Client: The target is the head-tail adaptor protein from Mycolicibacterium: MIGNDTITLIQHVQIGVDEFMVPIYDNVETTITGCSFQAGQPTEDTALMTTIVSATARVYMPVTAVTRTIKSTDQIKHAGLTYHVRGPIVIPTDLAGREDHVWCIAEWTAG

The starting binder is: SPNEEMEEKVLKVLEHFRTFIRHNARMYRETLRQFNEAVREGASEAYIRWLRRNLRNYLNNYRFNVAMYRQALRVLREVRRRVRRERRRHHQ

This is the structural model for those sequences.
Amino acid sequence: MIGNDTITLIQHVQIGVDEFMVPIYDNVETTITGCSFQAGQPTEDTALMTTIVSATARVYMPVTAVTRTIKSTDQIKHAGLTYHVRGPIVIPTDLAGREDHVWCIAEWTAG
Amino acid sequence: SPNEEMEEKVLKVLEHFRTFIRHNARMYRETLRQFNEAVREGASEAYIRWLRRNLRNYLNNYRFNVAMYRQALRVLREVRRRVRRERRRHHQ
Repeated sequence: MIGNDTITLIQHVQIGVDEFMVPIYDNVETTITGCSFQAGQPTEDTALMTTIVSATARVYMPVTAVTRTIKSTDQIKHAGLTYHVRGPIVIPTDLAGREDHVWCIAEWTAG
Repeated sequence: SPNEEMEEKVLKVLEHFRTFIRHNARMYRETLRQFNEAVREGASEAYIRWLRRNLRNYLNNYRFNVAMYRQALRVLREVRRRVRRERRRHHQ
């Protein structure tokens, strides 16, 4: 296990098309245990007001069929707060070529 | 006004960091209890190392959120001064 955090992954999934061939989407929630939610590191020089209205984290997750599919349109809920996935997932391999975890950046903004 | 909008955003930021301060403190205490039990019961070194890493993570998260909370308080004080100045100008 990477950690002892539980997150909810919210994926925006196409469930069909309407009569005009326009995609229809729904939100699919998946609970993922064994995660590590790691807050960003502040710098002593990030006292700018624009940086104070957001928060970022690195989210480490087990490699599963679901976590491999995480996209930047998805959301992560943790401890009652919702974060937007920023950028692509990363699936590093160790020296033996094994995929041990998936991680991504998640961002919360005040509005 | 832009300053009043910023005040609302900073208040949301304070609540965000307060929520995570409480969360990470709780997780630290829970993980410490698990760590003490694991040591007492002679659990594997791998499991004890995993618990120690979790303790370090929750402590780091806690410290980060406290630092950000304190910075948000400083920003809030400045934004409130600007709002008060705006209100005085509109009433003159």

Consultant: All structures and binding outcomes here are computed predictions, and none has been measured.

Client: What does N57T/Y58F/M68L/V75L do? On binder helix 2, Y58 hydrogen-bonds to target D5 and V75 sits against target M49 and I52, while N57 and M68 only graze the surface.

Consultant: It is predicted to weaken binding greatly. The binder shifts: T57 and F58 meet target Q38, L68 meets L48, and L75 keeps only M49. Losing the hydroxyl that bonded to D5 may contribute, but no mutation is isolated.

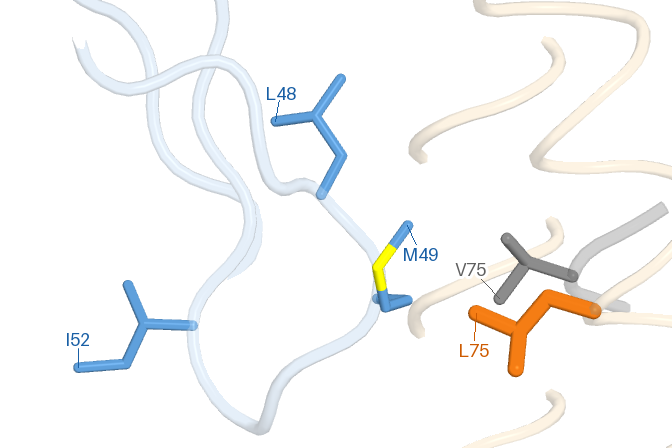
V75L beside target L48, M49 and I52, with the old side chain gray, the new one orange and target residues blue. Here and below, any dashes link polar atoms that lie close in one sampled model; some don't hold up in repeat predictions, and the text doesn't count them.

Client: And F64A alone? This helix 2 ring lies across target A39, G40, Q41 and P42.

Consultant: Predicted binding weakens. Alanine hardly reaches that stretch, and binder N61 stops packing on target A39, so the ring probably provides useful cover in this design.

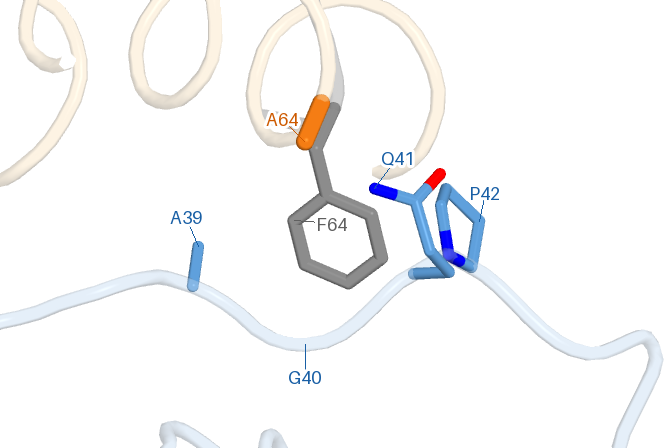
F64A with target A39, G40, Q41 and P42.

Client: How about V13D/N61D? V13, on helix 1, nestles against target I52, V53 and W108; N61, on helix 2, hydrogen-bonds to the target backbone at F37 and A39.

Consultant: The pair is predicted to weaken binding severely, and no reliable bound arrangement emerges. Either could be responsible: D13 would bury a charge among hydrophobic groups, and D61 cannot donate hydrogen bonds as asparagine does.

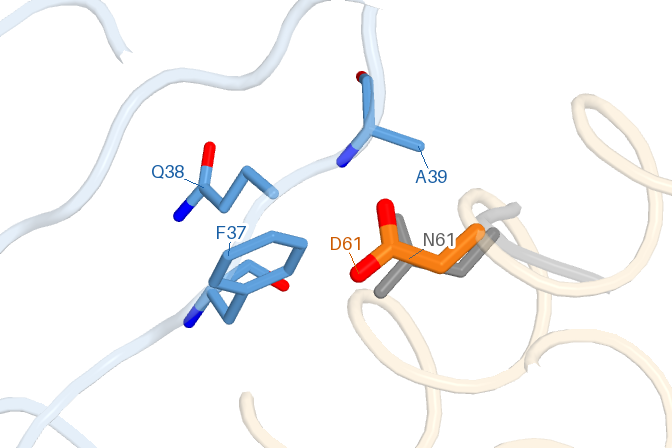
N61D laid onto the earlier design's pose, near target F37, Q38 and A39.

Client: What about K9L/A72F? K9, on helix 1, touches target V53 and A110; A72, on helix 2, touches target I52.

Consultant: Binding is predicted to be far weaker, and the binder cannot be placed with confidence. A ring may not fit where alanine meets I52, though the mutations come together.

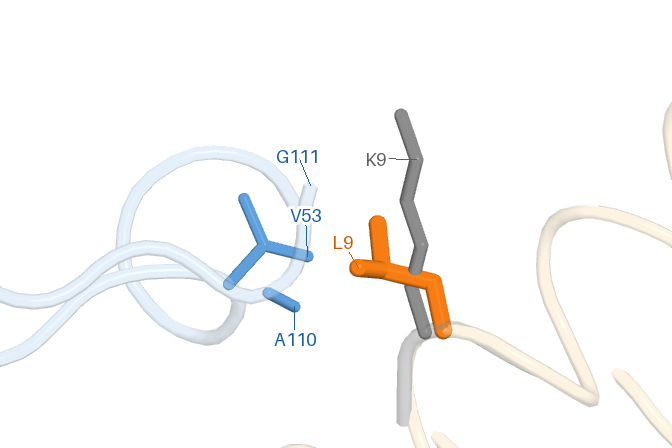
K9L laid onto the earlier design's pose, near target V53, A110 and G111.

Client: Suppose the ring over target A39 to P42 changes through F64D.

Consultant: That is predicted to weaken binding sharply. D64 only brushes target Q41, and binder F20 loses target H78, A79 and L81. Adding charge while removing cover seems to unsettle helix 1 too.

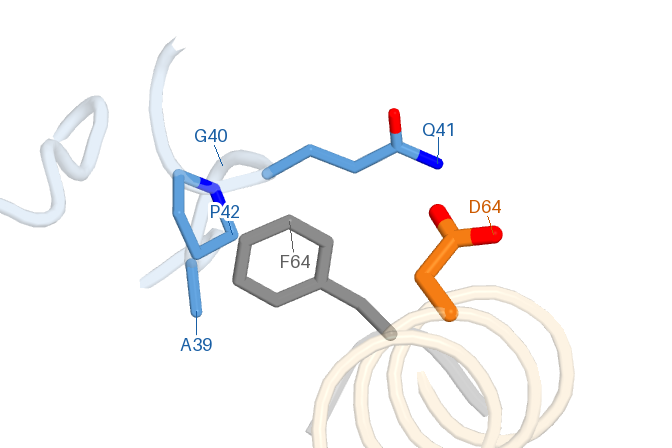
F64D with target A39, G40, Q41 and P42.

Client: What does Y58K do to the position that hydrogen-bonds to target D5?

Consultant: It is predicted to strengthen binding, and this design becomes the running best. K58 forms a salt bridge with D5 and a hydrogen bond to target N4, which binder T31 and N54 now also bond to. A positive charge likely suits this polar, acidic patch.

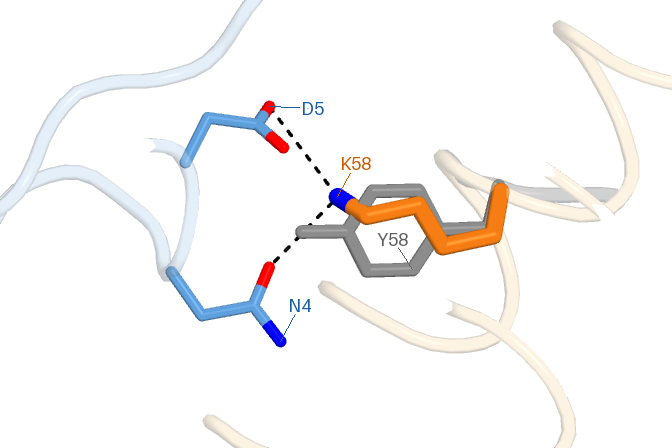
Y58K with target N4 and D5.

Client: And K9L on that design, where K9 rests on target A110?

Consultant: Predicted binding is essentially unchanged, so the running best stands. Leucine keeps the same contact, suggesting that the charge is dispensable and that A72F was the likelier problem earlier.

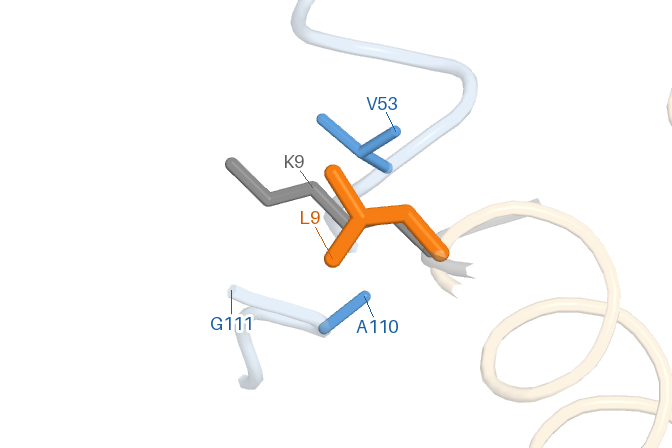
K9L with target V53, A110 and G111.

Client: How does V13T/T19I fare? On helix 1, V13 contacts target I52, V53 and W108, and T19 contacts target L81.

Consultant: This pair is predicted to strengthen binding and joins the running best. T13 still packs on I52 and W108 while hydrogen-bonding to the I52 backbone, and I19 offers L81 a more hydrophobic partner. Either or both could help.

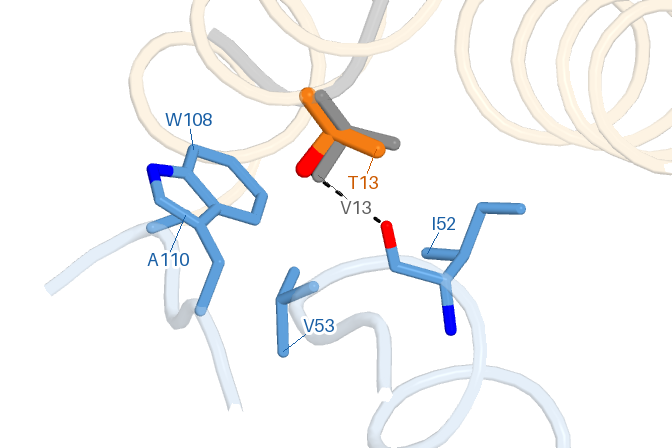
V13T with target I52, V53, W108 and A110.

Client: Consider K9Y/T13L/K58Q/V79I. K9 touches target A110, T13 target I52 and W108, and K58 target N4 and D5; V79, on helix 2, has no lasting contact.

Consultant: Much weaker binding is predicted. Q58 keeps N4 but loses the salt bridge. Y9 reaches I52 and L13 lies on target V53 and W108, while binder Q71, A72 and V75 all lose I52. Both the lost charge and the disturbed packing are plausible causes.

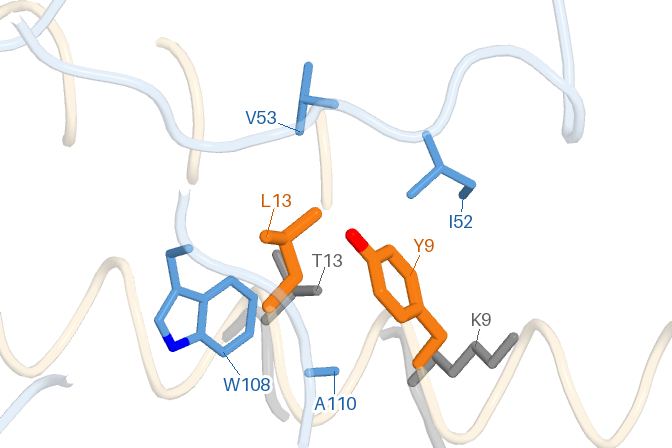
T13L and K9Y with target I52, V53, W108 and A110.

Client: What about T13V/N61D? Both residues hydrogen-bond to target backbone, T13 at I52 and N61 at F37 and A39.

Consultant: They are predicted to weaken binding heavily. V13 packs on target V53 and W108, D61 bonds only to A39, and binder N57 also loses its bond to F37. Valine served in earlier designs, so I suspect the aspartate, a poor partner for backbone carbonyls.

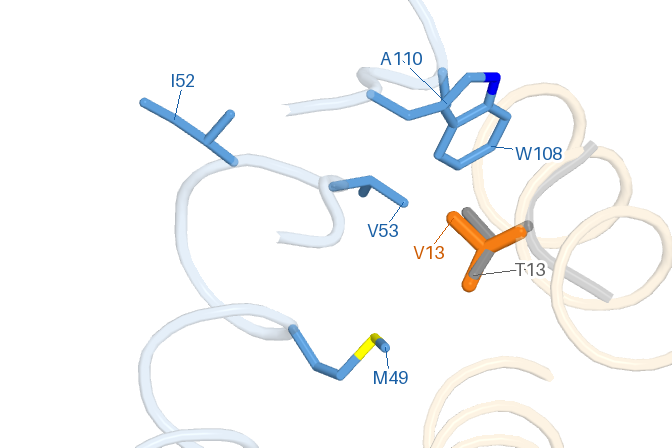
T13V with target M49, I52, V53, W108 and A110.

Client: And N54Q? This helix 2 residue lies against target G3 and N4, bonding to the N4 backbone.

Consultant: The prediction hardly moves, and N54 stays. The longer amide makes the same contacts, which probably explains the tie.

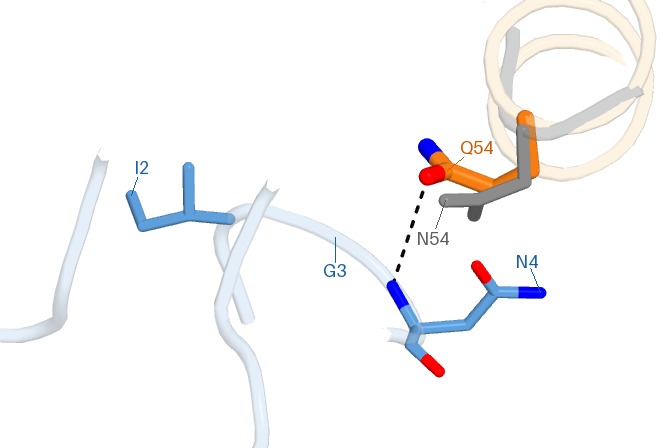
N54Q with target I2, G3 and N4.

Client: What happens with F20E/M27R/F64A/Q71L? On helix 1, F20 touches target F37 and H78, and M27 target N4. On helix 2, F64 now touches target G40, and Q71 target I52.

Consultant: Together they are predicted to strengthen binding, giving a new running best. E20 hydrogen-bonds to target H78 and Y83, R27 bonds to the N4 backbone, A64 meets Q41 and L71 meets T46, although binder T13 loses I52. The new polar bonds may outweigh the loss of the F64 ring, which was unfavorable alone, but no single mutation can take the credit.

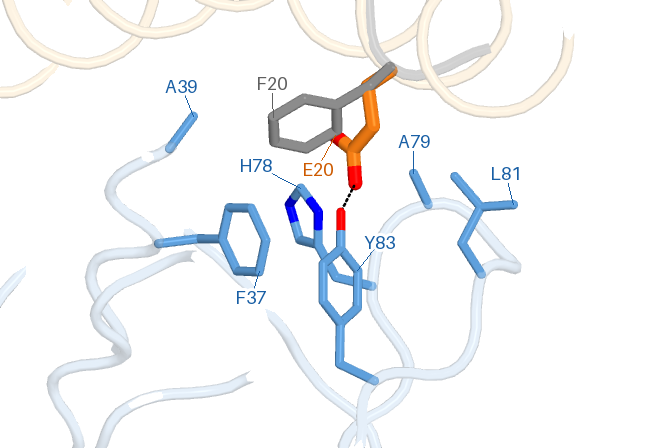
F20E with target F37, A39, H78, A79, L81 and Y83.

Client: How about H16M/N54L/N61S/L71H? H16, on helix 1, packs on target A55, L81 and W108 and bonds to Y83. N54 bonds to target N4, N61 to target F37 and A39, and L71 touches target T46.

Consultant: Predicted binding stays about level, so none is kept. M16 and L54 retain most packing without their hydrogen bonds, S61 still bonds to A39, and H71 reaches target I52. Binder T13 regains its bond to I52, so gains may offset losses.

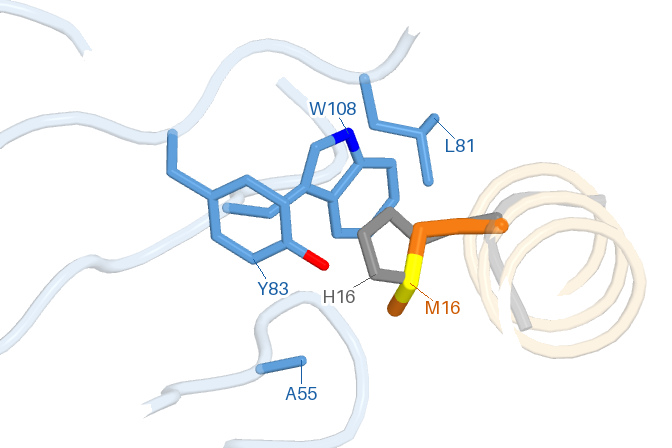
H16M with target A55, L81, Y83 and W108.

Client: And K12L, where the helix 1 lysine just skims target W108 and A110?

Consultant: No real change is predicted, and K12 remains. Leucine is similarly peripheral, probably too distant to bury much surface.

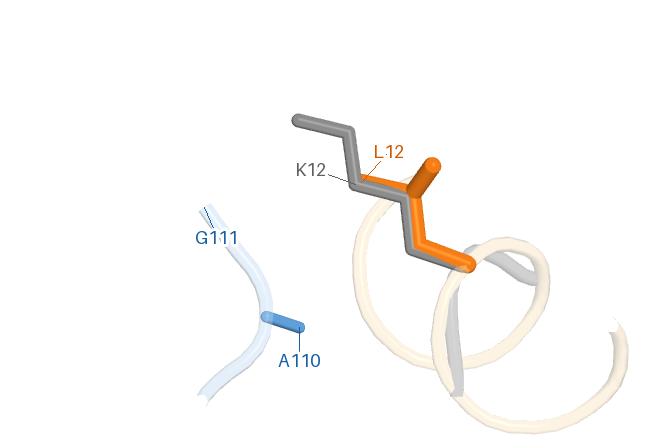
K12L with target A110 and G111.

Client: What does T13M do? T13 currently sits on target V53 and W108.

Consultant: It is predicted to leave binding much as it is, so T13 stays. Methionine adds target I52, but binder M6, V79 and R82 lose target M49, perhaps cancelling the benefit.

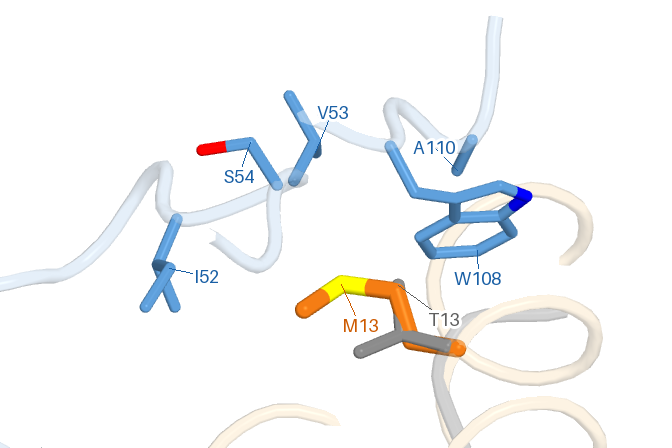
T13M with target I52, V53, S54, W108 and A110.

Client: Take M6D/K12L/R27N/V79M. M6, on helix 1, and V79 touch target M49, K12 skims target W108 and A110, and R27 bonds to target N4.

Consultant: The predicted effect is negligible, and the running best holds. D6 and N27 make no steady contact, M79 grazes target T50, and L12 settles on A110. The lost contacts may be minor, or balanced by binder T13 returning to target I52.

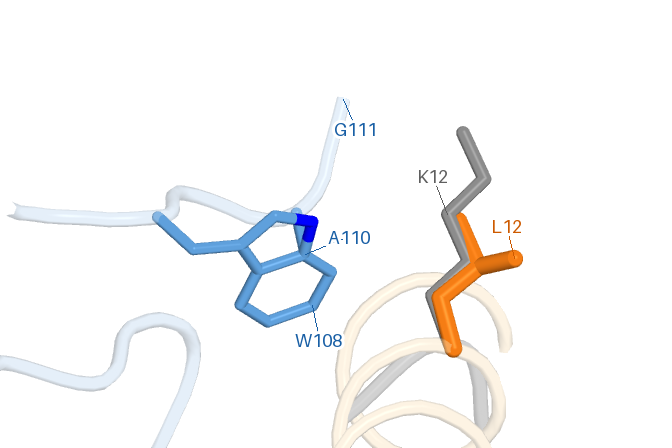
K12L with target W108, A110 and G111.

Client: What about T13L/W50Q? T13 contacts target V53 and W108; W50, on helix 2, covers target M1, G3 and N4 and bonds to the M1 backbone.

Consultant: Binding is predicted to be about the same, so neither is adopted. L13 adds target I52 and S54, while Q50 largely lets go of the target's N-terminus. One may compensate for the other.

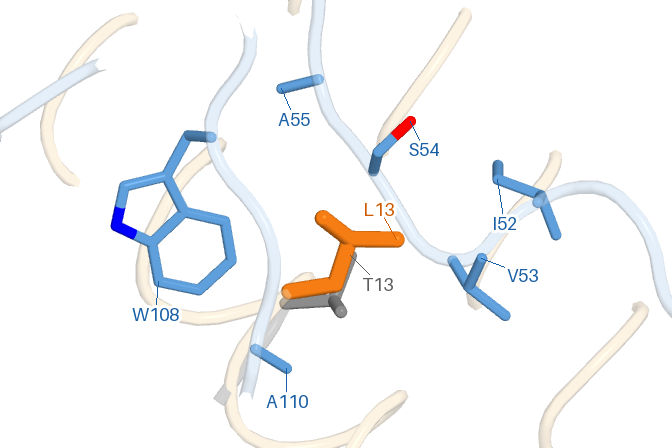
T13L with target I52, V53, S54, A55, W108 and A110.

Client: Which design is best overall?

Consultant: The one carrying V13T/T19I/F20E/M27R/Y58K/F64A/Q71L, with a confidently modelled interface and far stronger predicted binding than the start: SPNEEMEEKVLKTLEHFRIEIRHNARRYRETLRQFNEAVREGASEAYIRWLRRNLRNKLNNYRANVAMYRLALRVLREVRRRVRRERRRHHQ

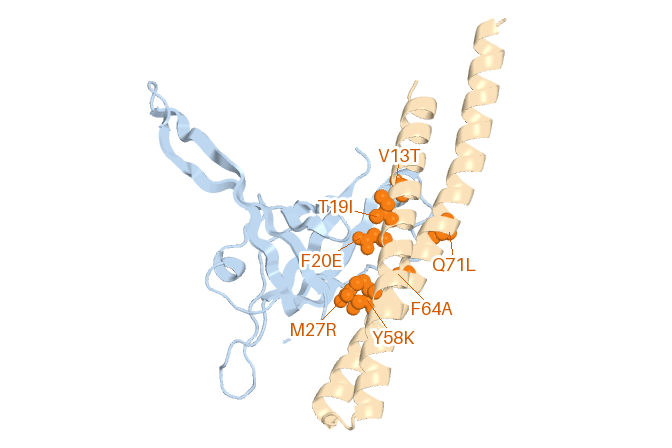
The whole final complex, with the target pale blue, the binder pale orange and side chains that differ from the start as orange spheres.

Client: So what does this target want from a binder?

Consultant: The predictions favor a positive side chain at binder 58, facing target N4 and D5, the clearest single gain. They favor a neutral hydrogen-bond donor at 61, for the target backbone at F37 and A39, and an uncharged residue at 13, against target V53 and W108, where threonine, methionine and leucine can all serve.

Around target L81, the best design packs H16 and I19 and bonds E20 to target H78 and Y83, though I19 and E20 are supported only in combinations. It covers target T46, M49 and I52 with hydrophobic residues at 71, 72 and 75. Binder positions 9, 12 and 54 look more forgiving.

The predictions argue against aspartate at 64, and against shrinking F64 without other changes. With less certainty, since these come with other mutations, they also disfavor aspartate at 13 or 61 and a bulky ring at 72.